Substitutions in an antibody Fv against an Asp23/Gls24 family protein

A methionine near the end of a helix marks this site on the target, an Asp23/Gls24 family envelope stress response protein from Tissierellia. Around it lies a mostly helical surface where greasy side chains mingle with glutamates and lysines. All structures here were computed, and each effect reflects a model's assessment of the interface, not a measurement.

Target sequence: MNKNKFENGSIKISNDIFYMITAMATIEVEGVKSIVGVPSDAEKINAKNSKKGIEINFLESGIEISVKVSVEYGQKLEEIVKKIQENIKLKVEVMTSIKVLGVNICIESVEK

Starting Fv: VH: QVQLLESGAVLARPGTSVKISCKASGFTFIFYDMHWVKQRPGQGLEWIGGNTALVERTMYDPKFQGRVTITADTSTSTVFMELSSLRSEDTAVYYCARIGLMYLNYWGQGTLVTVSS VL: DIQMTQSPSSLSASVGDRVTITCKASQDVSFAYSWYQQKPEKAPKSLIYYTDRLTDGVPSRFSGSGSGTDYTLTISSLQPEDFATYYCLQLGINYATFGGGTKVEIK

Predicted complex (target, then binder):
Amino acid sequence: MNKNKFENGSIKISNDIFYMITAMATIEVEGVKSIVGVPSDAEKINAKNSKKGIEINFLESGIEISVKVSVEYGQKLEEIVKKIQENIKLKVEVMTSIKVLGVNICIESVEK
Amino acid sequence: QVQLLESGAVLARPGTSVKISCKASGFTFIFYDMHWVKQRPGQGLEWIGGNTALVERTMYDPKFQGRVTITADTSTSTVFMELSSLRSEDTAVYYCARIGLMYLNYWGQGTLVTVSS
Amino acid sequence: DIQMTQSPSSLSASVGDRVTITCKASQDVSFAYSWYQQKPEKAPKSLIYYTDRLTDGVPSRFSGSGSGTDYTLTISSLQPEDFATYYCLQLGINYATFGGGTKVEIK
């Protein structure tokens, strides 16, 4: 299902890895405070807690990702959403070779 | 703060191997690709390969495939590059770099490898 | 077999000049494009990511643009500290490719 054909064989990637990559790709964008329900400290993010603010729909042709975030006050919302979407798509596709069909970002709060 | 600290300069004979290291600190090591970049004296940058510890994936430029091995030790947050069958054209500075936001956002100081003719 | 052709390989310019450096990918694929500055005996420093986004601390006189196979780094008014070698990078799923570099020298 989530097979990766980079070398002399298939690399099997668990679905949990997609949540962890998505979480990391989201919080590394400047201006993101946190993913709702996920620790803001990257060192605390694990397979369990990364799923709380992230939904992933695994389809035959790729995946759809939805993320709920809290952003810093004073950010241009359209710009930060685009940065998050781009970083998630590219990081997931580069690391896993699985196509990202779309990324939906919901800004739940703006915090000081 | 993010820091990449590479191992010291190496003097090697043709036909031997060298293994150099890059110790990472200030970030969660397994979430970032670690790449190696070669630069011969007076010449441009040349990508060698990269390693993603989280998915245990390693990539190589075809020019180096078969002579280079990139590994990682997650317990020490260290990535290694071993280059075998050394030739004079392998004399270069070797940089490690981290990928973030899909670019090489942090660089090591470079490791000079000199292959004596 | 993807290549990045960077031009010119060198140029001479004066302080205040507008400088344009181009990179052309051999194939139109969806990759991430970035630009780097390198001074002698120093590690490269990142300038631009995602084609046109400035990295932190990079002056606004630097800008990037491009689409498809053609990508450009522009320095709107060259400063003394900008004399360096510049590289583009195409980063993809299984590999990366640097352009050959552009040395910007004092005229």

Binder residues carry H: or L: for the heavy or light chain, and target residues have no prefix. Numbering is sequential along each chain. At the start, CDR-H2 met that methionine, Met95, along with Ile17 and Ile21. CDR-H1 covered Met20 and Met24, while CDR-H3 and CDR-L2 lay against the helix bearing Asn87 and Leu90. Each step was built on and compared with the reference, the best design up to that point.

1. H:Met102Leu + L:Arg53Ser + L:Leu91Ile made predicted affinity fall sharply. In the reference, H:Met102 of CDR-H3 rested against Leu90, Lys91 and Val94, L:Arg53 of CDR-L2 formed a salt bridge with Glu86, and L:Leu91 had no consistent target contact. The variant could not be placed reliably. Branched leucine may have fitted less well than flexible methionine, but the three effects could not be separated.

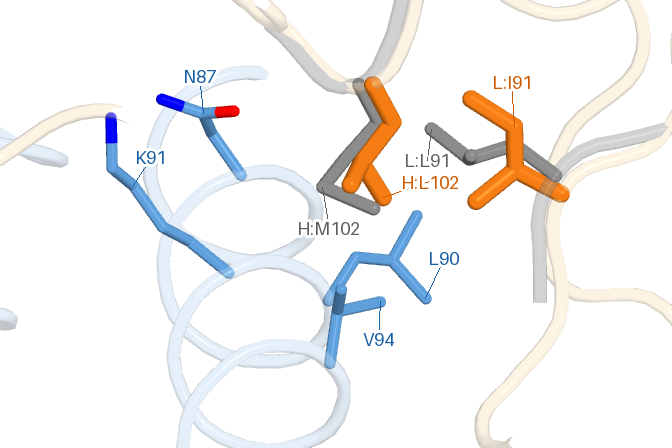
H:Met102Leu and L:Leu91Ile are shown with Asn87, Leu90, Lys91 and Val94, with old side chains gray, new ones orange and target residues blue. Only one of the repeated predictions is pictured each time, with dashes for its possible hydrogen bonds; the text follows the consensus of the predictions, so the two can differ.

2. H:Val55Thr + L:Ile93Val underperformed badly in silico. H:Val55 of CDR-H2 had touched Ile17, and L:Ile93 of CDR-L3 had touched Ser97. One substitution swapped a methyl for a hydroxyl and the other removed a carbon. No dependable binding mode emerged, so the contacts did not reveal why such small changes cost so much.

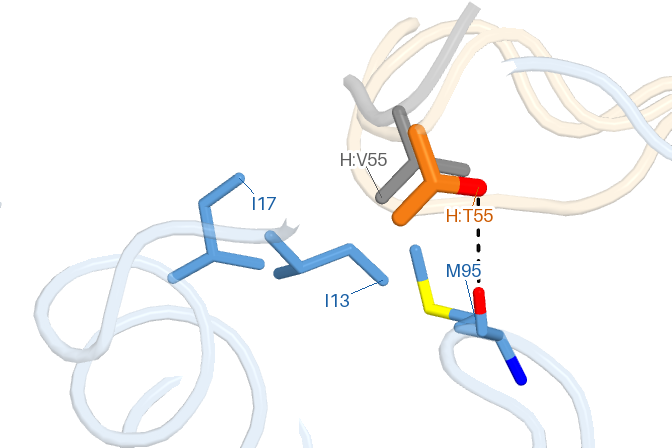
H:Val55Thr is shown with Ile13, Ile17 and Met95.

3. H:Tyr32Met + L:Ile93Pro was predicted to bind more weakly. H:Tyr32 of CDR-H1 had leaned on Met24 and hydrogen-bonded to Glu28. Methionine lacks both its ring and its hydroxyl, while proline would constrain the CDR-L3 backbone near Ser97. Either could have mattered, as the variant's placement was uncertain.

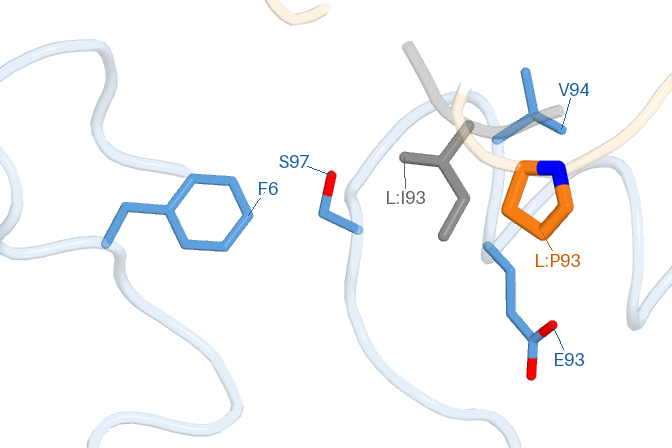
L:Ile93Pro is shown with Phe6, Glu93, Val94 and Ser97.

4. With H:Thr28Val + H:Thr52Ala + H:Val55Thr, predicted affinity rose greatly, and this became the reference. In CDR-H1, H:Val28 settled against Ala42 and Glu43, which threonine had only grazed. In CDR-H2, the smaller H:Ala52 kept contact with Met95. H:Thr55 traded Ile17 for Ile13 and Met95 and hydrogen-bonded to the Met95 backbone, plausibly anchoring the loop. The bond from H:Tyr32 to Glu28 disappeared, and L:Arg53 came near the like-charged Lys83. Since H:Val55Thr also featured in step 2, its value may have depended on the accompanying substitutions.

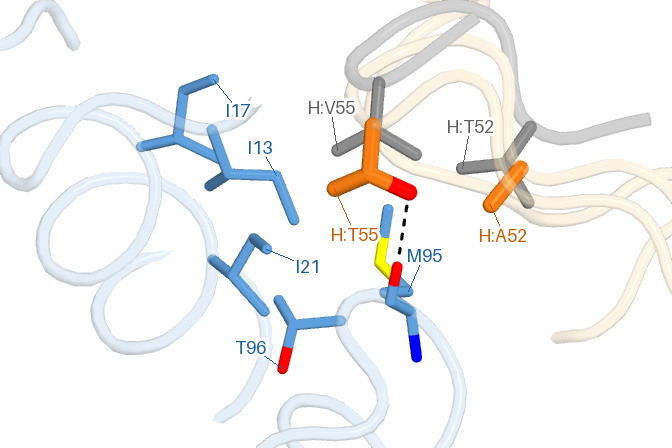
H:Val55Thr and H:Thr52Ala are shown with Ile13, Ile17, Ile21, Met95 and Thr96.

5. H:Tyr32Ser + L:Tyr50Asn was predicted to diminish binding severely. H:Ser32 lost Met24 and only brushed Met95. In CDR-L2, L:Tyr50 had spanned Glu86, Asn87 and Leu90 and hydrogen-bonded to Asn87, whereas asparagine offered just a hydrogen bond to Glu86. The Fv shifted, parting H:Leu54 from Met95. Small polar side chains apparently could not replace the broad faces of these rings.

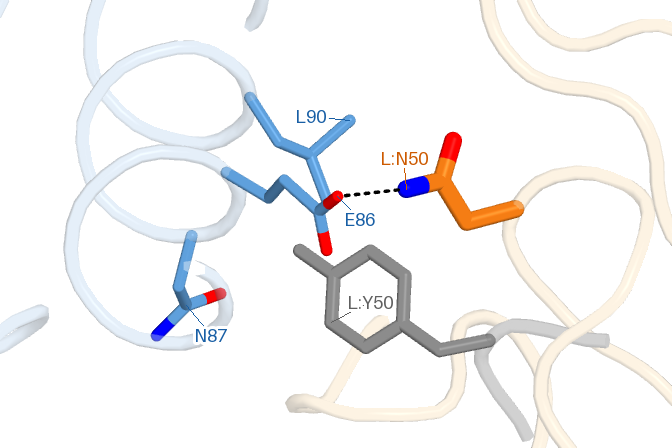
L:Tyr50Asn is shown with Glu86, Asn87 and Leu90.

6. H:Val28Thr + L:Tyr50Phe was predicted to bind far worse. The first substitution restored a polar group where valine had met Ala42 and Glu43. The second kept the ring but removed the hydroxyl, the likely partner of Asn87. With no trustworthy model of the complex, neither could be singled out.

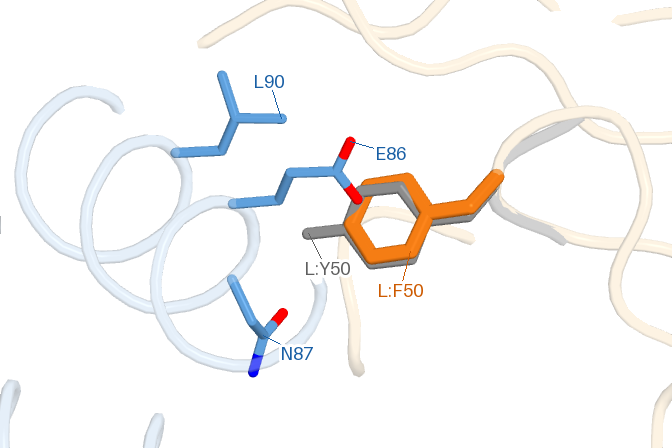
L:Tyr50Phe, overlaid on the reference pose, is shown with Glu86, Asn87 and Leu90.

7. For H:Ile30Val + H:Met102Phe, predicted affinity fell steeply. H:Ile30 of CDR-H1 had scarcely reached Met95, while H:Met102 lay against Leu90 and Val94. The variant's position was unresolved. As with leucine in step 1, a less pliable side chain may have struggled to follow the helix surface.

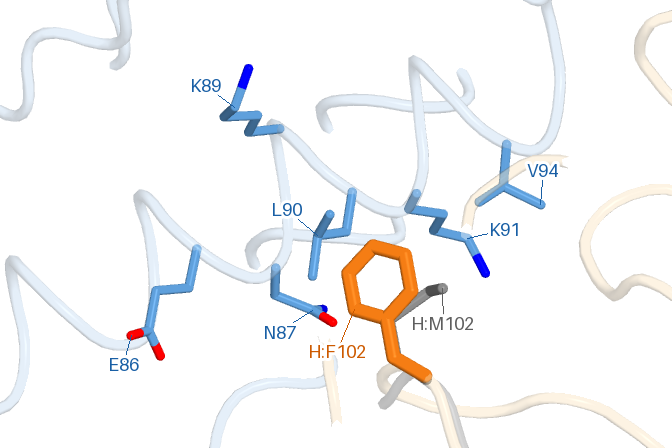
H:Met102Phe, overlaid on the reference pose, is shown with Glu86, Asn87, Lys89, Leu90, Lys91 and Val94.

8. H:Asp33Gly + H:Thr55Pro underperformed by a wide margin in silico. H:Asp33 of CDR-H1 had only skimmed Val94 and Met95, whereas H:Thr55 held Ile13 and Met95. Proline has neither a hydroxyl nor a backbone NH to donate to Met95, and glycine may have loosened CDR-H1. These remained conjectures, because no reliable arrangement was found.

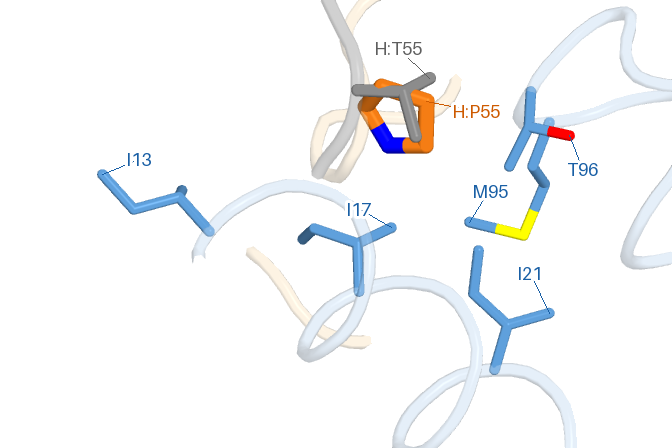
H:Thr55Pro is shown with Ile13, Ile17, Ile21, Met95 and Thr96.

9. H:Asp33Val + H:Leu101Val was predicted to bind more tightly and became the reference. H:Val33 made firm contact with Met95, putting a hydrophobic group where a charge had bordered a greasy patch. In CDR-H3, H:Val101 kept leucine's contacts with Glu28 and Val29 and added Lys83 and Asn87, perhaps because a shorter side chain let the loop sit closer. H:Met102 exchanged Val94 for Glu86 and Asn87, H:Met59 picked up Val94, and L:Tyr50 let go of Asn87.

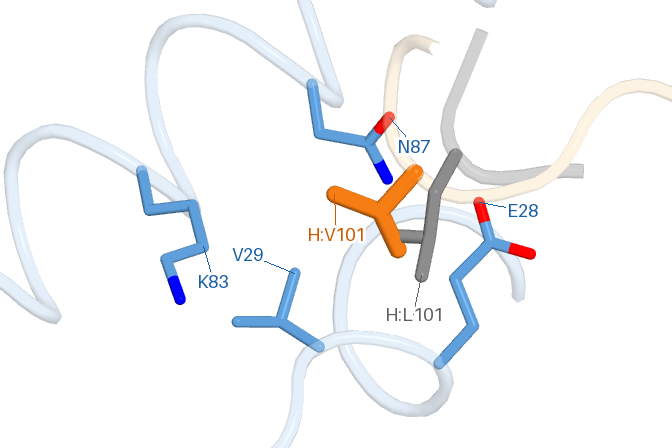
H:Leu101Val is shown with Glu28, Val29, Lys83 and Asn87.

10. H:Phe31Leu + L:Phe31Leu was predicted to bind much more weakly. H:Phe31 of CDR-H1 had bridged Met20 and Met24, with a backbone hydrogen bond to Lys91, but leucine retained only Met24. L:Phe31 of CDR-L1 had stretched across Glu86, Lys89 and Leu90, and its replacement reached only Leu90. Greasiness alone seemed insufficient, since flat rings cover more of such long side chains.

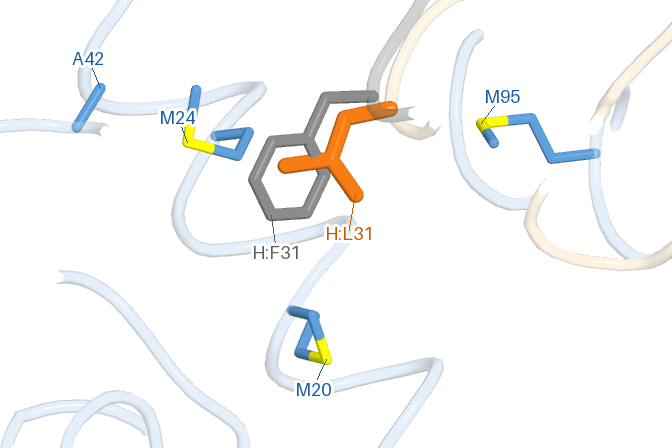
H:Phe31Leu is shown with Met20, Met24, Ala42 and Met95.

11. H:Glu56Tyr + H:Arg57Ala + H:Val101Gln caused a large fall in predicted affinity. In CDR-H2, H:Tyr56 gained only a glancing touch on Ile11, while H:Ala57 gave up arginine's hydrogen bonds to Ser97 and the Val94 backbone. The longer, polar H:Gln101 kept Glu28 but lost Val29, Lys83 and Asn87. H:Val33 also left Met95, suggesting a general loosening of the heavy chain's grip.

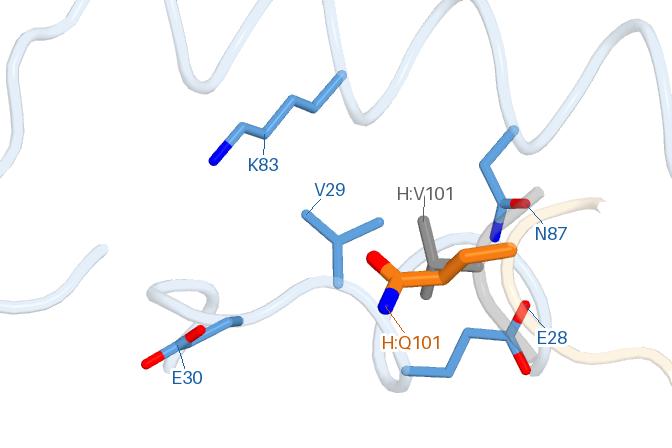
H:Val101Gln is shown with Glu28, Val29, Glu30, Lys83 and Asn87.

12. H:Tyr32Pro + H:Ala52Leu + L:Tyr49Phe was predicted to bind much worse. Proline removed the ring that met Met24, and leucine added bulk where alanine already touched Met95. The framework residue L:Tyr49 lost its hydroxyl, the probable partner in its hydrogen bond to Lys83. The pose was too uncertain to apportion the damage.

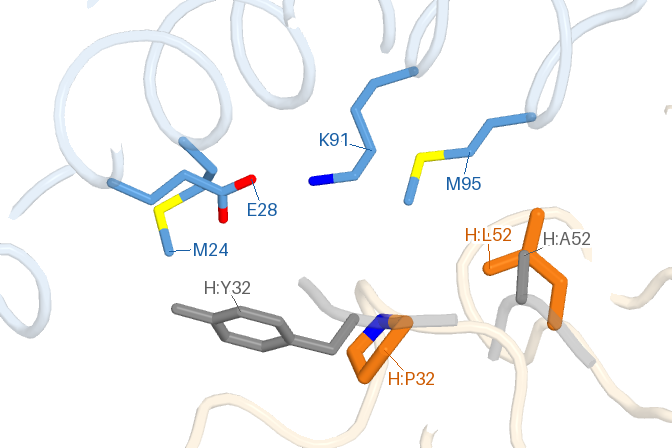
H:Tyr32Pro and H:Ala52Leu are shown with Met24, Glu28, Lys91 and Met95.

13. H:Phe31Tyr + L:Tyr49Phe strongly underperformed in silico. H:Tyr31 preserved the contacts with Met20, Met24 and Lys91, but L:Phe49 lost the hydrogen bond to Lys83 and hardly reached it. H:Val33 slipped off Met95. Leaving Lys83 without this polar partner may have hurt, as may adding a hydroxyl beside the methionines.

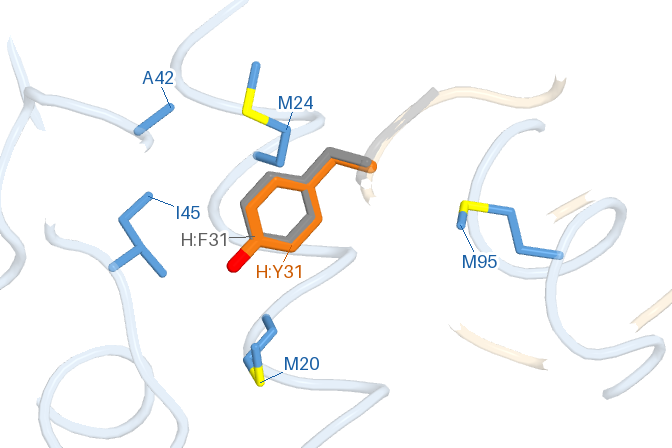
H:Phe31Tyr is shown with Met20, Met24, Ala42, Ile45 and Met95.

14. H:Ile99Leu + L:Arg53Ser was predicted to boost binding and became the reference. In CDR-H3, H:Leu99 met Lys91, where isoleucine had made no lasting contact, and H:Gly100 replaced H:Phe31 as that lysine's backbone hydrogen-bond partner. L:Ser53 removed a positive charge beside Lys83 and took over the hydrogen bond from L:Tyr49, plausibly turning repulsion into attraction. H:Val33 also gained Val94. The same serine had fared differently in step 1, with other companions and a reference in which arginine paired with Glu86.

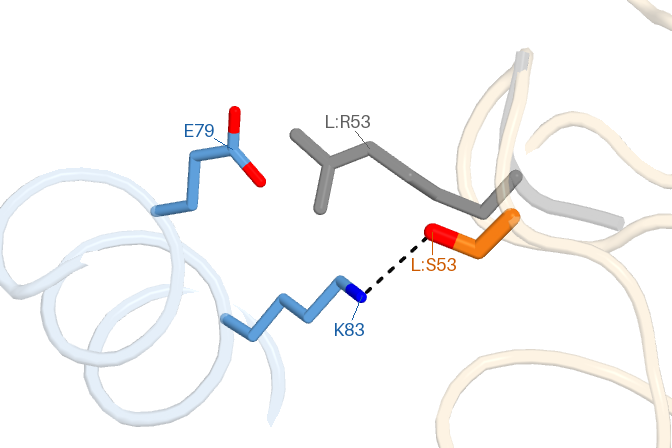
L:Arg53Ser is shown with Glu79 and Lys83.

15. H:Gly100Thr + H:Met102Thr was predicted to diminish binding greatly. H:Thr100 lost the backbone hydrogen bond to Lys91, perhaps because the loop needed glycine's small size or flexibility. H:Met102 had run along Lys83, Glu86, Asn87 and Leu90, but the short threonine merely grazed Leu90. H:Val33 left Val94 and Met95, and a restored bond between H:Tyr32 and Glu28 did not compensate.

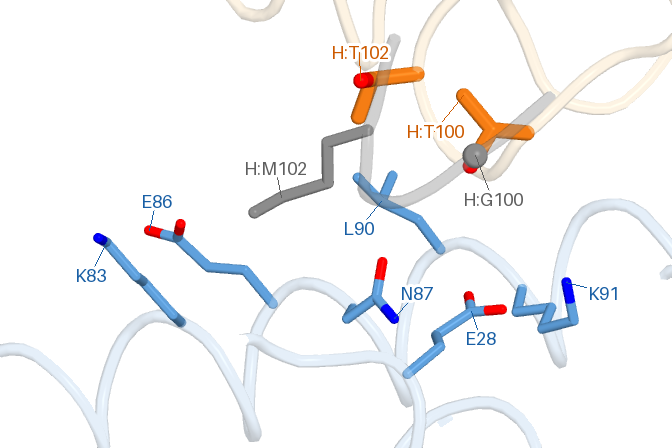
H:Met102Thr and H:Gly100Thr are shown with Glu28, Lys83, Glu86, Asn87, Leu90 and Lys91.

The best design came from step 14 and carried H:Thr28Val + H:Asp33Val + H:Thr52Ala + H:Val55Thr + H:Ile99Leu + H:Leu101Val + L:Arg53Ser. Its interface was modelled confidently, and it was predicted to bind far more tightly than the starting Fv.

Final Fv: VH: QVQLLESGAVLARPGTSVKISCKASGFVFIFYVMHWVKQRPGQGLEWIGGNAALTERTMYDPKFQGRVTITADTSTSTVFMELSSLRSEDTAVYYCARLGVMYLNYWGQGTLVTVSS VL: DIQMTQSPSSLSASVGDRVTITCKASQDVSFAYSWYQQKPEKAPKSLIYYTDSLTDGVPSRFSGSGSGTDYTLTISSLQPEDFATYYCLQLGINYATFGGGTKVEIK

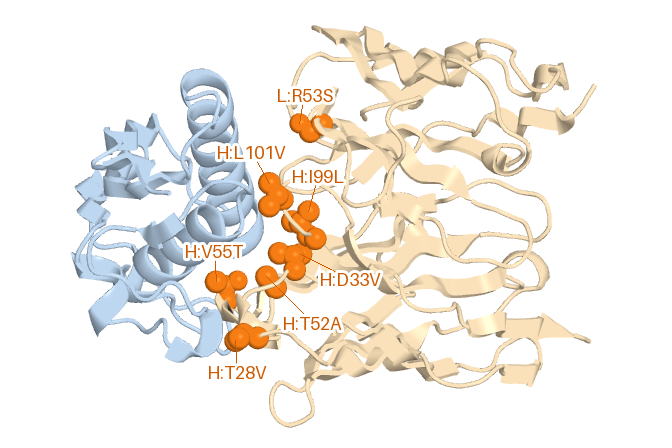
The whole final complex is shown with the target pale blue, the binder pale orange and side chains that differ from the start as orange spheres.

Because substitutions always came in groups, the preferences at single positions are inferences. Around Val94 and Met95, the predictions favored hydrophobic cover from H:Val33, H:Ala52 and H:Leu54, with H:Thr55 and H:Arg57 bonding to the target backbone. Met20 and Met24 were best served by the rings of H:Phe31 and H:Tyr32, and the edge near Glu43 by H:Val28. Along the helix from Lys83 to Lys91, the predictions favored nonpolar H:Leu99, unencumbered H:Gly100, compact H:Val101 and long, flexible H:Met102, flanked by aromatic L:Phe31 and L:Tyr50. Lys83 suited a neutral hydrogen-bond partner such as L:Ser53. The predictions argued against shrinking the rings, stripping hydroxyls from L:Tyr49 or L:Tyr50, putting proline in the contact loops, replacing H:Met102, or placing charge beside Met95 or positive charge beside Lys83.